# Side-chain substitutions in an antibody Fv against a plant water stress protein

The target was a water stress and hypersensitive response domain-containing protein from flowering plants (Mesangiospermae).

Target sequence: MTTSLLDKAKEFVVDKLAGVPKPEGSVTDVDLKDVNTDSVEYLAKVSVTNPYDHGIPICDISFTFHSAGREIANGKVPDPGSLKAKDMTVLDIPVLVPYSILLNLARDVGADWDIDYELKIGLTIDLPIVGDITIPISSKGEIKLPTFTDIF

Starting Fv: VH: EVQLVQSGAEVKKPGESLKISCKGSGYLLSLAKYGWVRQMPGKGLEWMGDIISEDSDTTYSEKFKVQVTISADKSISTAYLQWSSLKASDTAMYYCARIEPPPRKDNDNVKLYWGQGTLVTVSS VL: DIVMTQTPLSLSVTPGQPASISCRSSQSLLDSDGDNNLHWYLQKPGQSPQLLIYKASNRYSGVPDRFSGSGSGTDFTLKISRVEAEDVGVYYCSQRYTDSATFGQGTKVEIK

Computed backbone of the complex, before any changes:
């Protein structure tokens, strides 16, 4: 059950964007941000460079978060804003992972409590002539699971 | 504000069973560790064991693992300590404690809460 | 189990004077992350224990700055720069480096 939506978006982008300058993006940071009542929040930071002399509206930012070959979180970023003209824009993507999923993953990782992840992002933007396009952005890495500070 | 309230004092006879409770209230994370600490009269603190409420993963002190059962019910944010057959030597104060994961990555603070204690007296 | 040995077991202090409590563990509490898994508690008369210091040197929220912890490996110290009447009680060091937590015997601090 891989992210067929992102795979389709990648095919579409390649076909539509041949020869057209396109924004480029990369994930610059994925780290623990907060611990909520039922979940852990990780924050992904995505840097996107806009090669055009005008701002580009962002229609949608969708994501899937994977570990151990399975999707463990997904969502969309509300009110994604726009890409700054001829500049880099940093986008914040909150990723919520339920505690039950984190505990199941902890059973699989052993003593070091690092989990491998893959974050897949679909950035949908509105270009004047082409219309809406989706730029695929992905990152792989390791994140630390939240641990108890055992004090007794 | 998080609070832990333990069940009331108990006076029991040797051989009787007992289950005492520790209930959390307030803004509670569903992922928490509850620990039990014994203090015999005039003595120091002894860790008995703990339980992770989300999956009931339980760790016991070797001293207590055959003498007590630690359990939790995450739906009501309550941990339990249970004896099947009390002994006079079980006379003690029993404290529960609750540890929650740190709330933010940049703040490595500990979140620790204590119950008020449950006095258990076992005498013939 | 890791044995935690406190010295002294009893301490009588003139108000305003410093106090120092030592804790020695039977094995190193320093983990691979560079943290010392040694903690200090105070139990005031008639009260539940309260955390003072975690991971050897980190002051818990709300603990006055006259309390400080130091040390590494097997030797640790809790210092009170100026003892106040409210500091009376029994101080415990503890560890959870292993899956079997242990406490020191306690150090009773009282005002003379």
């Amino acid at each position: 059950m891989t992210t067929s939506l992102l795979d389709k978006a990648k095919e579409f982008v390649v076909d539509k964007l041949a020869g057209v300058p396109k924004p480029e993006g990369s994930v610059t940071d994925v780290d623990l941000k907060d611990v909520n009542t039922d979940s852990v929040e990780y924050l992904a930071k995505v840097s996107v460079t806009n090669p055009y002399d005008h701002g580009i509206p962002i229609c949608d930012i969708s994501f899937t978060f994977h570990s151990a070959g399975r999707e463990i979180a997904n969502g969309k970023v509300p009110d994604p804003g726009s890409l700054k003209a001829k500049d880099m824009t940093v986008l914040d993507i909150p990723v919520l992972v339920p505690y039950s999923i984190l505990l199941n993953l902890a059973r699989d990782v052993g003593a070091d409590w690092d989990i491998d992840y893959e974050l897949k992002i679909g950035l949908t933007i509105d270009l004047p002539i082409v219309g809406d396009i989706t730029i695929p952005i992905s990152s792989k890495g390791e994140i630390k699971l939240p641990t108890f500070t055992d004090i007794f | 504000e998080v609070q832990l309230v333990q069940s009331g004092a108990e006076v029991k006879k040797p051989g009787e069973s007992l289950k005492i409770s520790c209930k959390g209230s307030g803004y509670l994370l569903s992922l928490a560790k509850y620990g039990w600490v014994r203090q015999m009269p005039g003595k120091g603190l002894e860790w008995m064991g703990d339980i992770i409420s989300e999956d009931s993963d339980t760790t016991y002190s070797e001293k207590f693992k055959v003498q007590v059962t630690i359990s939790a019910d995450k739906s009501i944010s309550t941990a339990y300590l249970q004896w099947s057959s009390l002994k006079a030597s079980d006379t003690a104060m029993y404290y529960c404690a609750r540890i929650e994961p740190p709330p933010r990555k940049d703040n490595d603070n500990v979140k620790l809460y204590w119950g008020q204690g449950t006095l258990v007296t076992v005498s013939s | 189990d890791i044995v935690m040995t406190q010295t002294p077991l009893s301490l009588s202090v003139t108000p305003g004077q410093p106090a120092s409590i030592s804790c020695r563990s039977s094995q190193s509490l320093l983990d691979s992350d560079g943290d010392n898994n040694l903690h200090w508690y105070l139990q005031k008369p008639g009260q539940s224990p309260q955390l003072l210091i975690y991971k050897a040197s980190n002051r818990y929220s709300g603990v006055p700055d006259r309390f400080s912890g130091s040390g590494s490996g097997t030797d640790f110290t809790l210092k009170i720069s100026r003892v106040e009447a409210e500091d009376v009680g029994v101080y415990y060091c503890s560890q959870r480096y292993t899956d079997s937590a242990t406490f020191g015997q306690g150090t009773k601090v009282e005002i003379k």

The site comprised a strand and loop around V35 and T37, a helix bearing Y99 and L103, and the C-terminal tail, including the hydrophobic F148, I151 and F152. Binder residues are prefixed HC (heavy chain) or LC (light chain), and unprefixed residues belong to the target. Numbering is sequential along each chain. Every structure, and every gain, loss or tie in binding, was computed rather than measured.

## 1. HC A97Y

The HC A97Y mutant was predicted to bind about as well as the starting design, which remained the current lead. Tyrosine lay against F152 as alanine had, so the position apparently had room for a ring. Nearby polar contacts were exchanged without evident benefit.

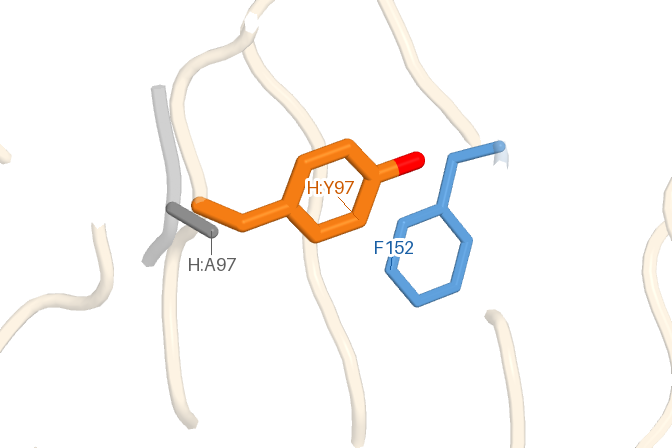
HC A97Y beside F152, with the old side chain gray, the new one orange and the target blue. Here and below, any dashes link polar atoms that lie close in one sampled model; the text goes by what most predictions agree on, which may be fewer bonds.

## 2. HC I99L and HC P102I

Together, HC I99L and HC P102I strengthened the modelled interaction, and both were carried forward. The leucine retained F148 and F152 but lost I151. Where proline had only grazed the target, HC I102 formed a backbone hydrogen bond with T147. Proline lacks an amide hydrogen, so replacing it plausibly enabled this pairing, although neither substitution was tested alone.

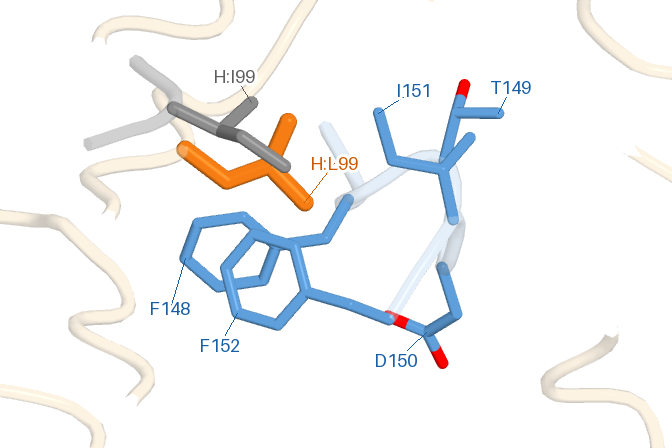
HC I99L beside target residues F148 to F152.

## 3. HC E54R

HC E54R lowered predicted affinity and was discarded. Glutamate had rested against Y99, S100 and L103, whereas arginine reached only Y99. A longer, positive side chain may have fitted poorly against a helix that carries R107.

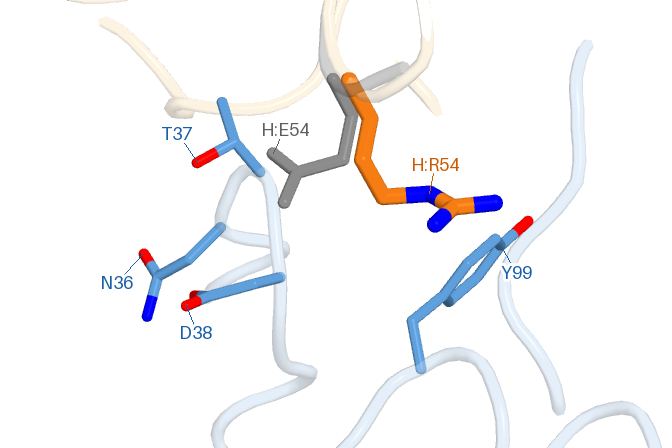
HC E54R near N36, T37, D38 and Y99, with the old binder laid onto the new pose.

## 4. HC S30T and HC L99I

With HC S30T and HC L99I, the binder was computed to bind about as strongly as the current lead, which was retained. Threonine reproduced serine's hydrogen bonds to the T37 backbone, and isoleucine regained I151. The tail seemed to accept either aliphatic isomer at HC 99.

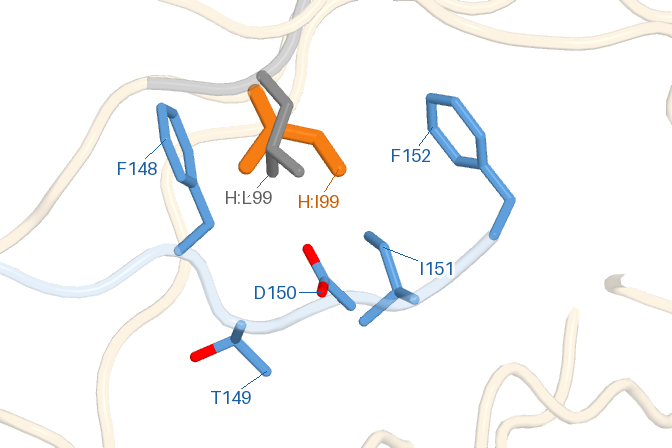
HC L99I beside target residues F148 to F152.

## 5. HC S30T and HC E100D

HC S30T with HC E100D produced tighter predicted binding, and both joined the current lead. Their own contacts did not explain the gain: threonine kept the T37 bonds, and aspartate, like glutamate, hardly met F148. The effect may have been indirect, since HC E54 gained a hydrogen bond to the S100 backbone, HC D55 reached L103, and HC I102 settled against T147.

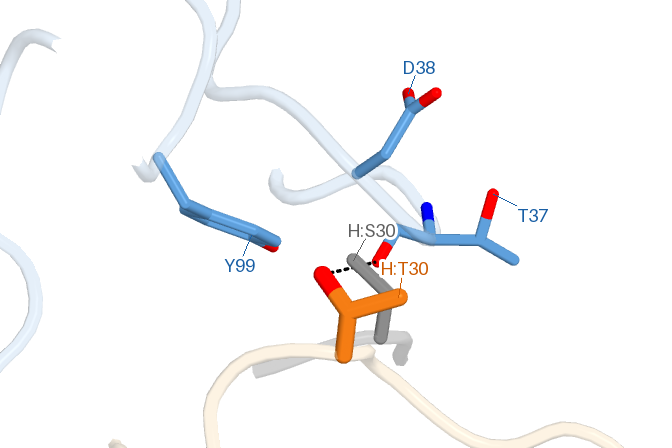
HC S30T near T37, D38 and Y99.

## 6. HC L28T

The HC L28T mutant was expected to bind less avidly than the current lead and was set aside. Both side chains merely brushed T37, leaving the decline without a direct explanation, although HC D55 lost its contact with L103.

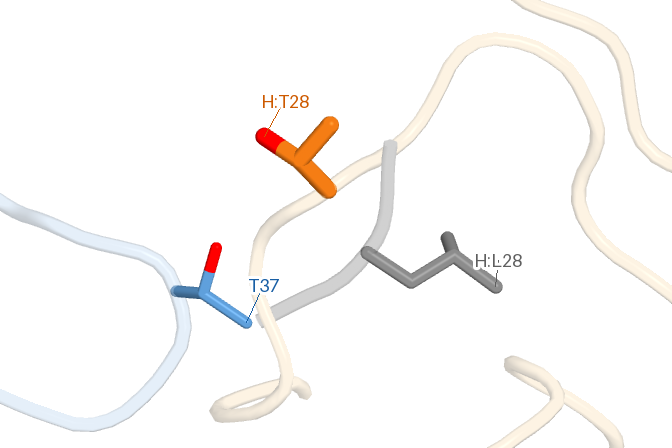
HC L28T beside T37.

## 7. HC K33Y

HC K33Y weakened the modelled interaction and was dropped. Lysine had lain along F148 and F152 and hydrogen-bonded to the F152 backbone. Tyrosine met T147 and F148 instead, the pose shifted, and HC L31 and HC I52 both lost F148. A rigid ring probably could not reproduce the fit of a flexible chain with a charged tip.

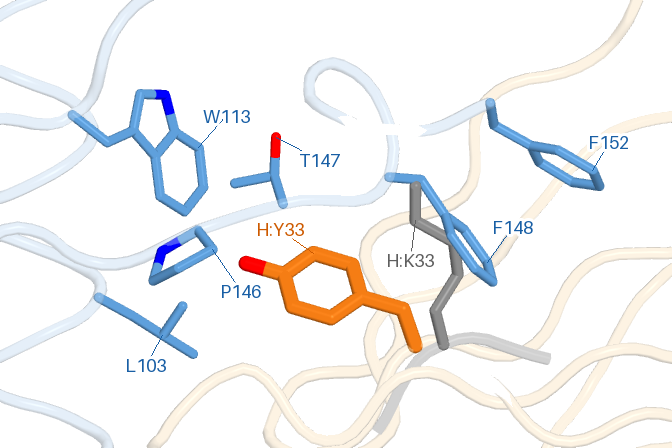
HC K33Y among target residues including T147, F148 and F152.

## 8. HC R98A

Predicted affinity fell with HC R98A, which was not kept. Arginine had scarcely touched F152, and alanine made no stable contact. However, HC K33 and HC D50 lost their packing against F152, and HC I102 its backbone bond to T147, suggesting that the arginine had supported the shape of the binding loops.

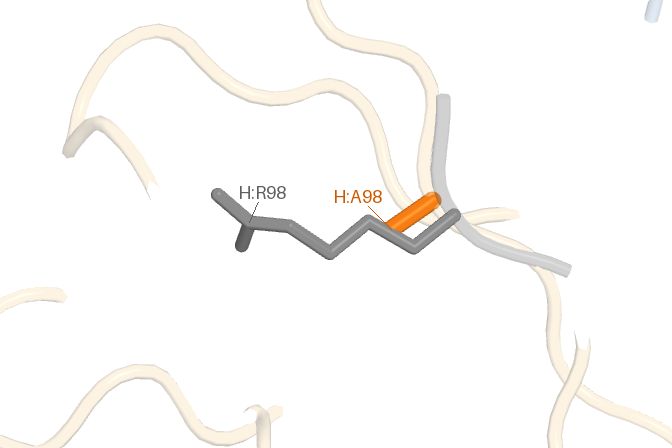
HC R98A, with no target residue close enough to be drawn.

## 9. LC R96K

The LC R96K variant was computed to bind about as strongly as the current lead and was not adopted. Arginine had contacted F152 and hydrogen-bonded to its backbone. Lysine gave up that bond but lay across D150, I151 and F152, which may have compensated.

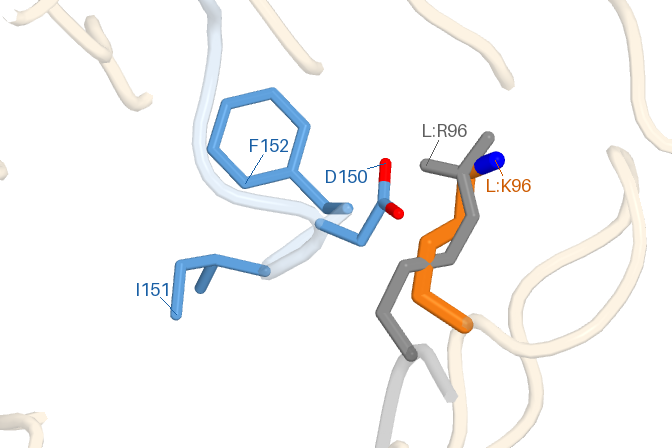
LC R96K beside D150, I151 and F152.

## 10. HC E54I

Compared with the current lead, HC E54I produced looser predicted binding and was rejected. Isoleucine still touched S100 and L103 but lost Y99 and the hydrogen bond to the S100 backbone. Taken with the arginine result, this suggested that the helix preferred glutamate's combination of reach and polarity.

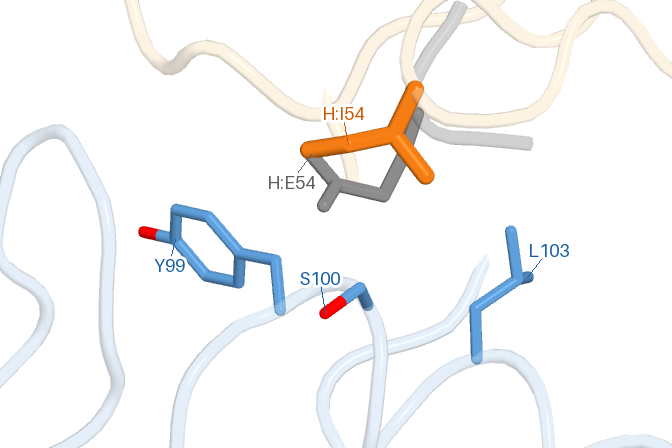
HC E54I beside Y99, S100 and L103.

## 11. HC P103F

The HC P103F mutant was predicted to bind far more avidly and became the current lead. Proline had rested on L32 alone, whereas phenylalanine engaged V35, V40, Y99 and P146. The ring appeared to fill a hydrophobic pocket where strands, helix and tail converge. In the neighbouring CDR-H1 loop, HC L29 gained contact with Y99, and HC L31 with P146.

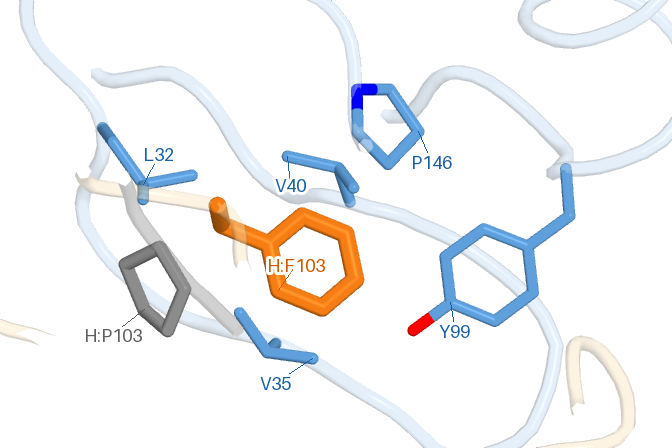
HC P103F among L32, V35, V40, Y99 and P146.

## 12. HC L28I and HC F103P

Combining HC L28I with HC F103P greatly weakened the modelled interaction, and neither was kept. Isoleucine, like leucine, only skimmed T37. Proline touched L32 and V35 but relinquished V40, Y99 and P146, making the vacated pocket the likelier cause.

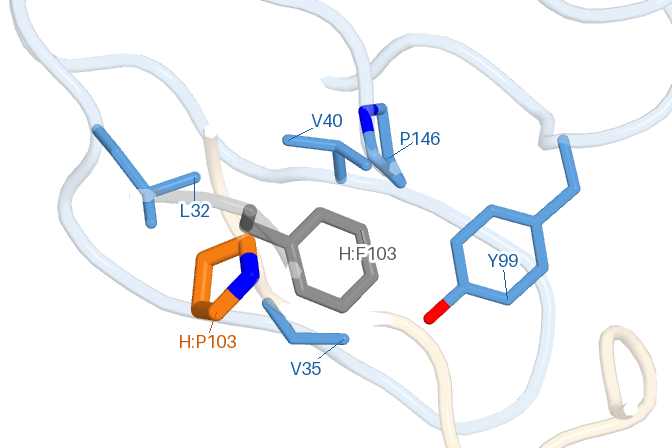
HC F103P among L32, V35, V40, Y99 and P146.

## 13. HC L31D and HC Y34L

HC L31D with HC Y34L sharply reduced predicted affinity, and the pair was discarded. HC L31 had bridged Y99, L103, P146 and F148, of which aspartate retained only L103. A charge in this nonpolar cluster was probably costly. HC Y34L removed only a marginal contact with F152, but may also have disturbed the binder's own packing.

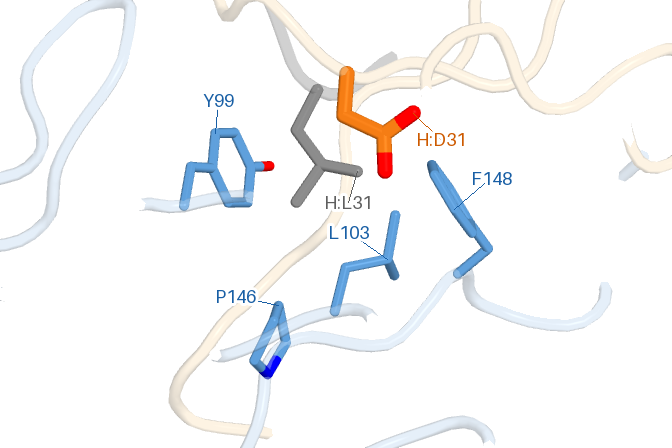
HC L31D among Y99, L103, P146 and F148.

## 14. HC L99I and HC F103P

With HC L99I and HC F103P, the binder was computed to bind far more weakly than the current lead, which stood. Isoleucine added I151, while proline again withdrew from V40, Y99 and P146. Because HC L99I had been tolerated in step 4, the missing ring was the more plausible cause.

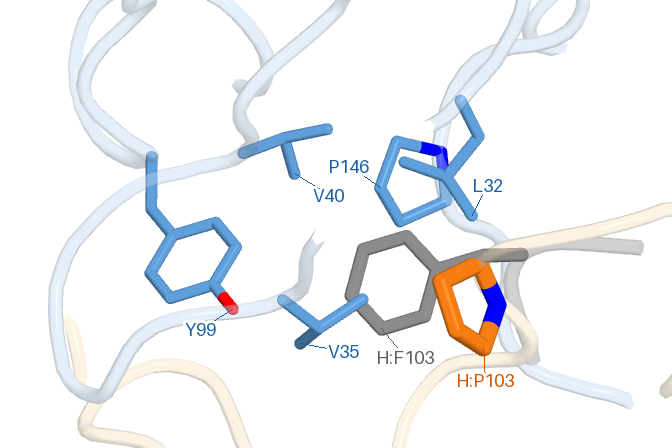
HC F103P with L32, V35, V40, Y99 and P146.

## 15. HC L28S and HC L31V

HC L28S with HC L31V produced much looser predicted binding, and both were dropped. Serine gained a backbone hydrogen bond to T37, but valine held only Y99, losing L103, P146 and F148. Although the two effects were not separated, valine seemed too short to span helix and tail.

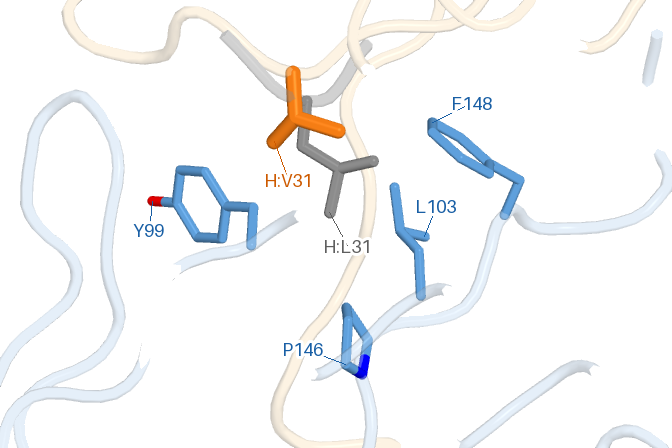
HC L31V among Y99, L103, P146 and F148.

## 16. HC F103E

The HC F103E mutant was expected to bind less avidly than the current lead and was set aside. Glutamate made only glancing contact with L32 and K144, abandoning the residues that had surrounded the ring. Its carboxylate presumably favored solvent over the hydrophobic pocket.

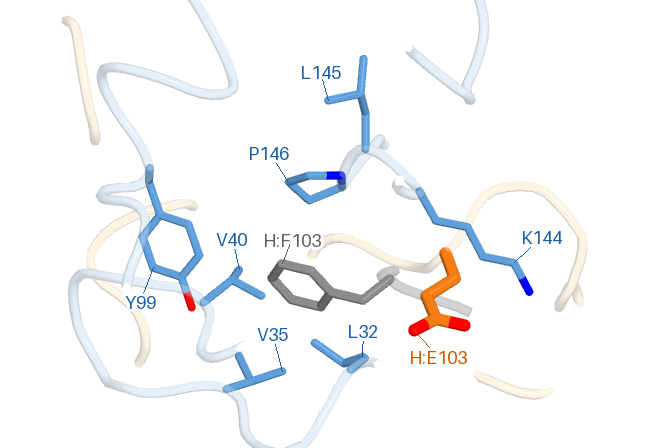
HC F103E among target residues including L32, V35, Y99 and K144.

## 17. HC A32I and LC H39V

HC A32I with LC H39V left the modelled interaction about as strong as before, and the current lead was retained. HC 32 stayed at the fringe of F148. LC V39 preserved histidine's contact with I151 but lost its hydrogen bond to the D150 backbone, which therefore seemed dispensable in this pairing.

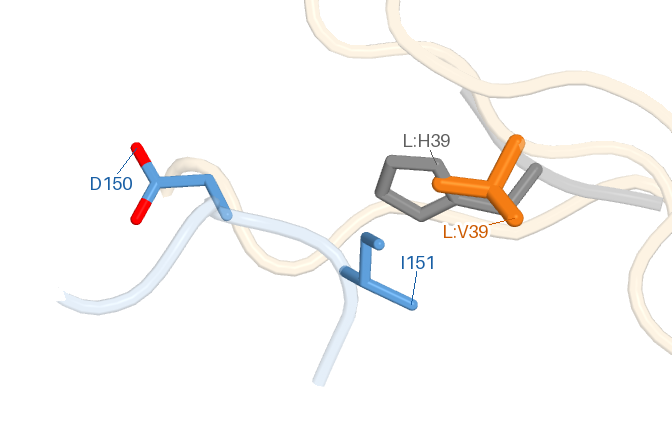
LC H39V beside D150 and I151.

## The final design and the target's preferences

The best design arose in step 11 and was predicted to bind far more strongly than the start. It carried HC S30T, HC I99L, HC E100D, HC P102I and HC P103F.

Final Fv: VH: EVQLVQSGAEVKKPGESLKISCKGSGYLLTLAKYGWVRQMPGKGLEWMGDIISEDSDTTYSEKFKVQVTISADKSISTAYLQWSSLKASDTAMYYCARLDPIFRKDNDNVKLYWGQGTLVTVSS VL: DIVMTQTPLSLSVTPGQPASISCRSSQSLLDSDGDNNLHWYLQKPGQSPQLLIYKASNRYSGVPDRFSGSGSGTDFTLKISRVEAEDVGVYYCSQRYTDSATFGQGTKVEIK

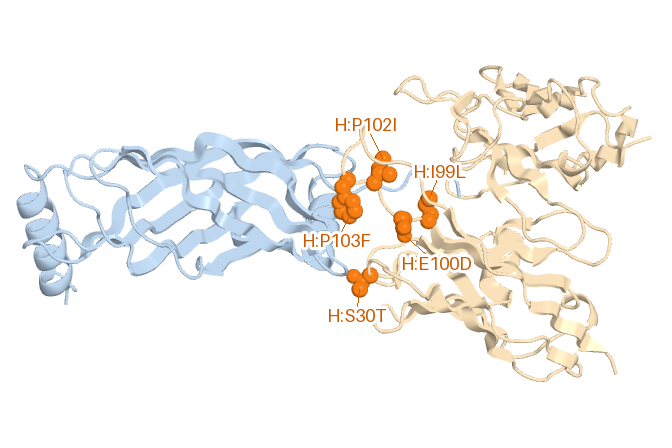
The final complex, with the target pale blue, the binder pale orange and the substituted side chains as orange spheres.

The predictions favored hydrophobic side chains that joined separate parts of the site: phenylalanine at HC 103 against V35, V40, Y99 and P146, and leucine at HC 31 between helix and tail. Along the tail, they favored lysine at HC 33, leucine or isoleucine at HC 99, and a residue at HC 102 able to pair with the T147 backbone. The helix was best served by glutamate at HC 54, with HC D55 and HC D57 forming salt bridges to R107 in the final model.

HC 97, LC 96 and LC 39 tolerated the substitutions tried. The predictions argued against shortening or charging HC 31 and HC 103, placing tyrosine at HC 33, or putting arginine or isoleucine at HC 54. They also favored keeping HC L28 and HC R98, although both made little direct contact with the target.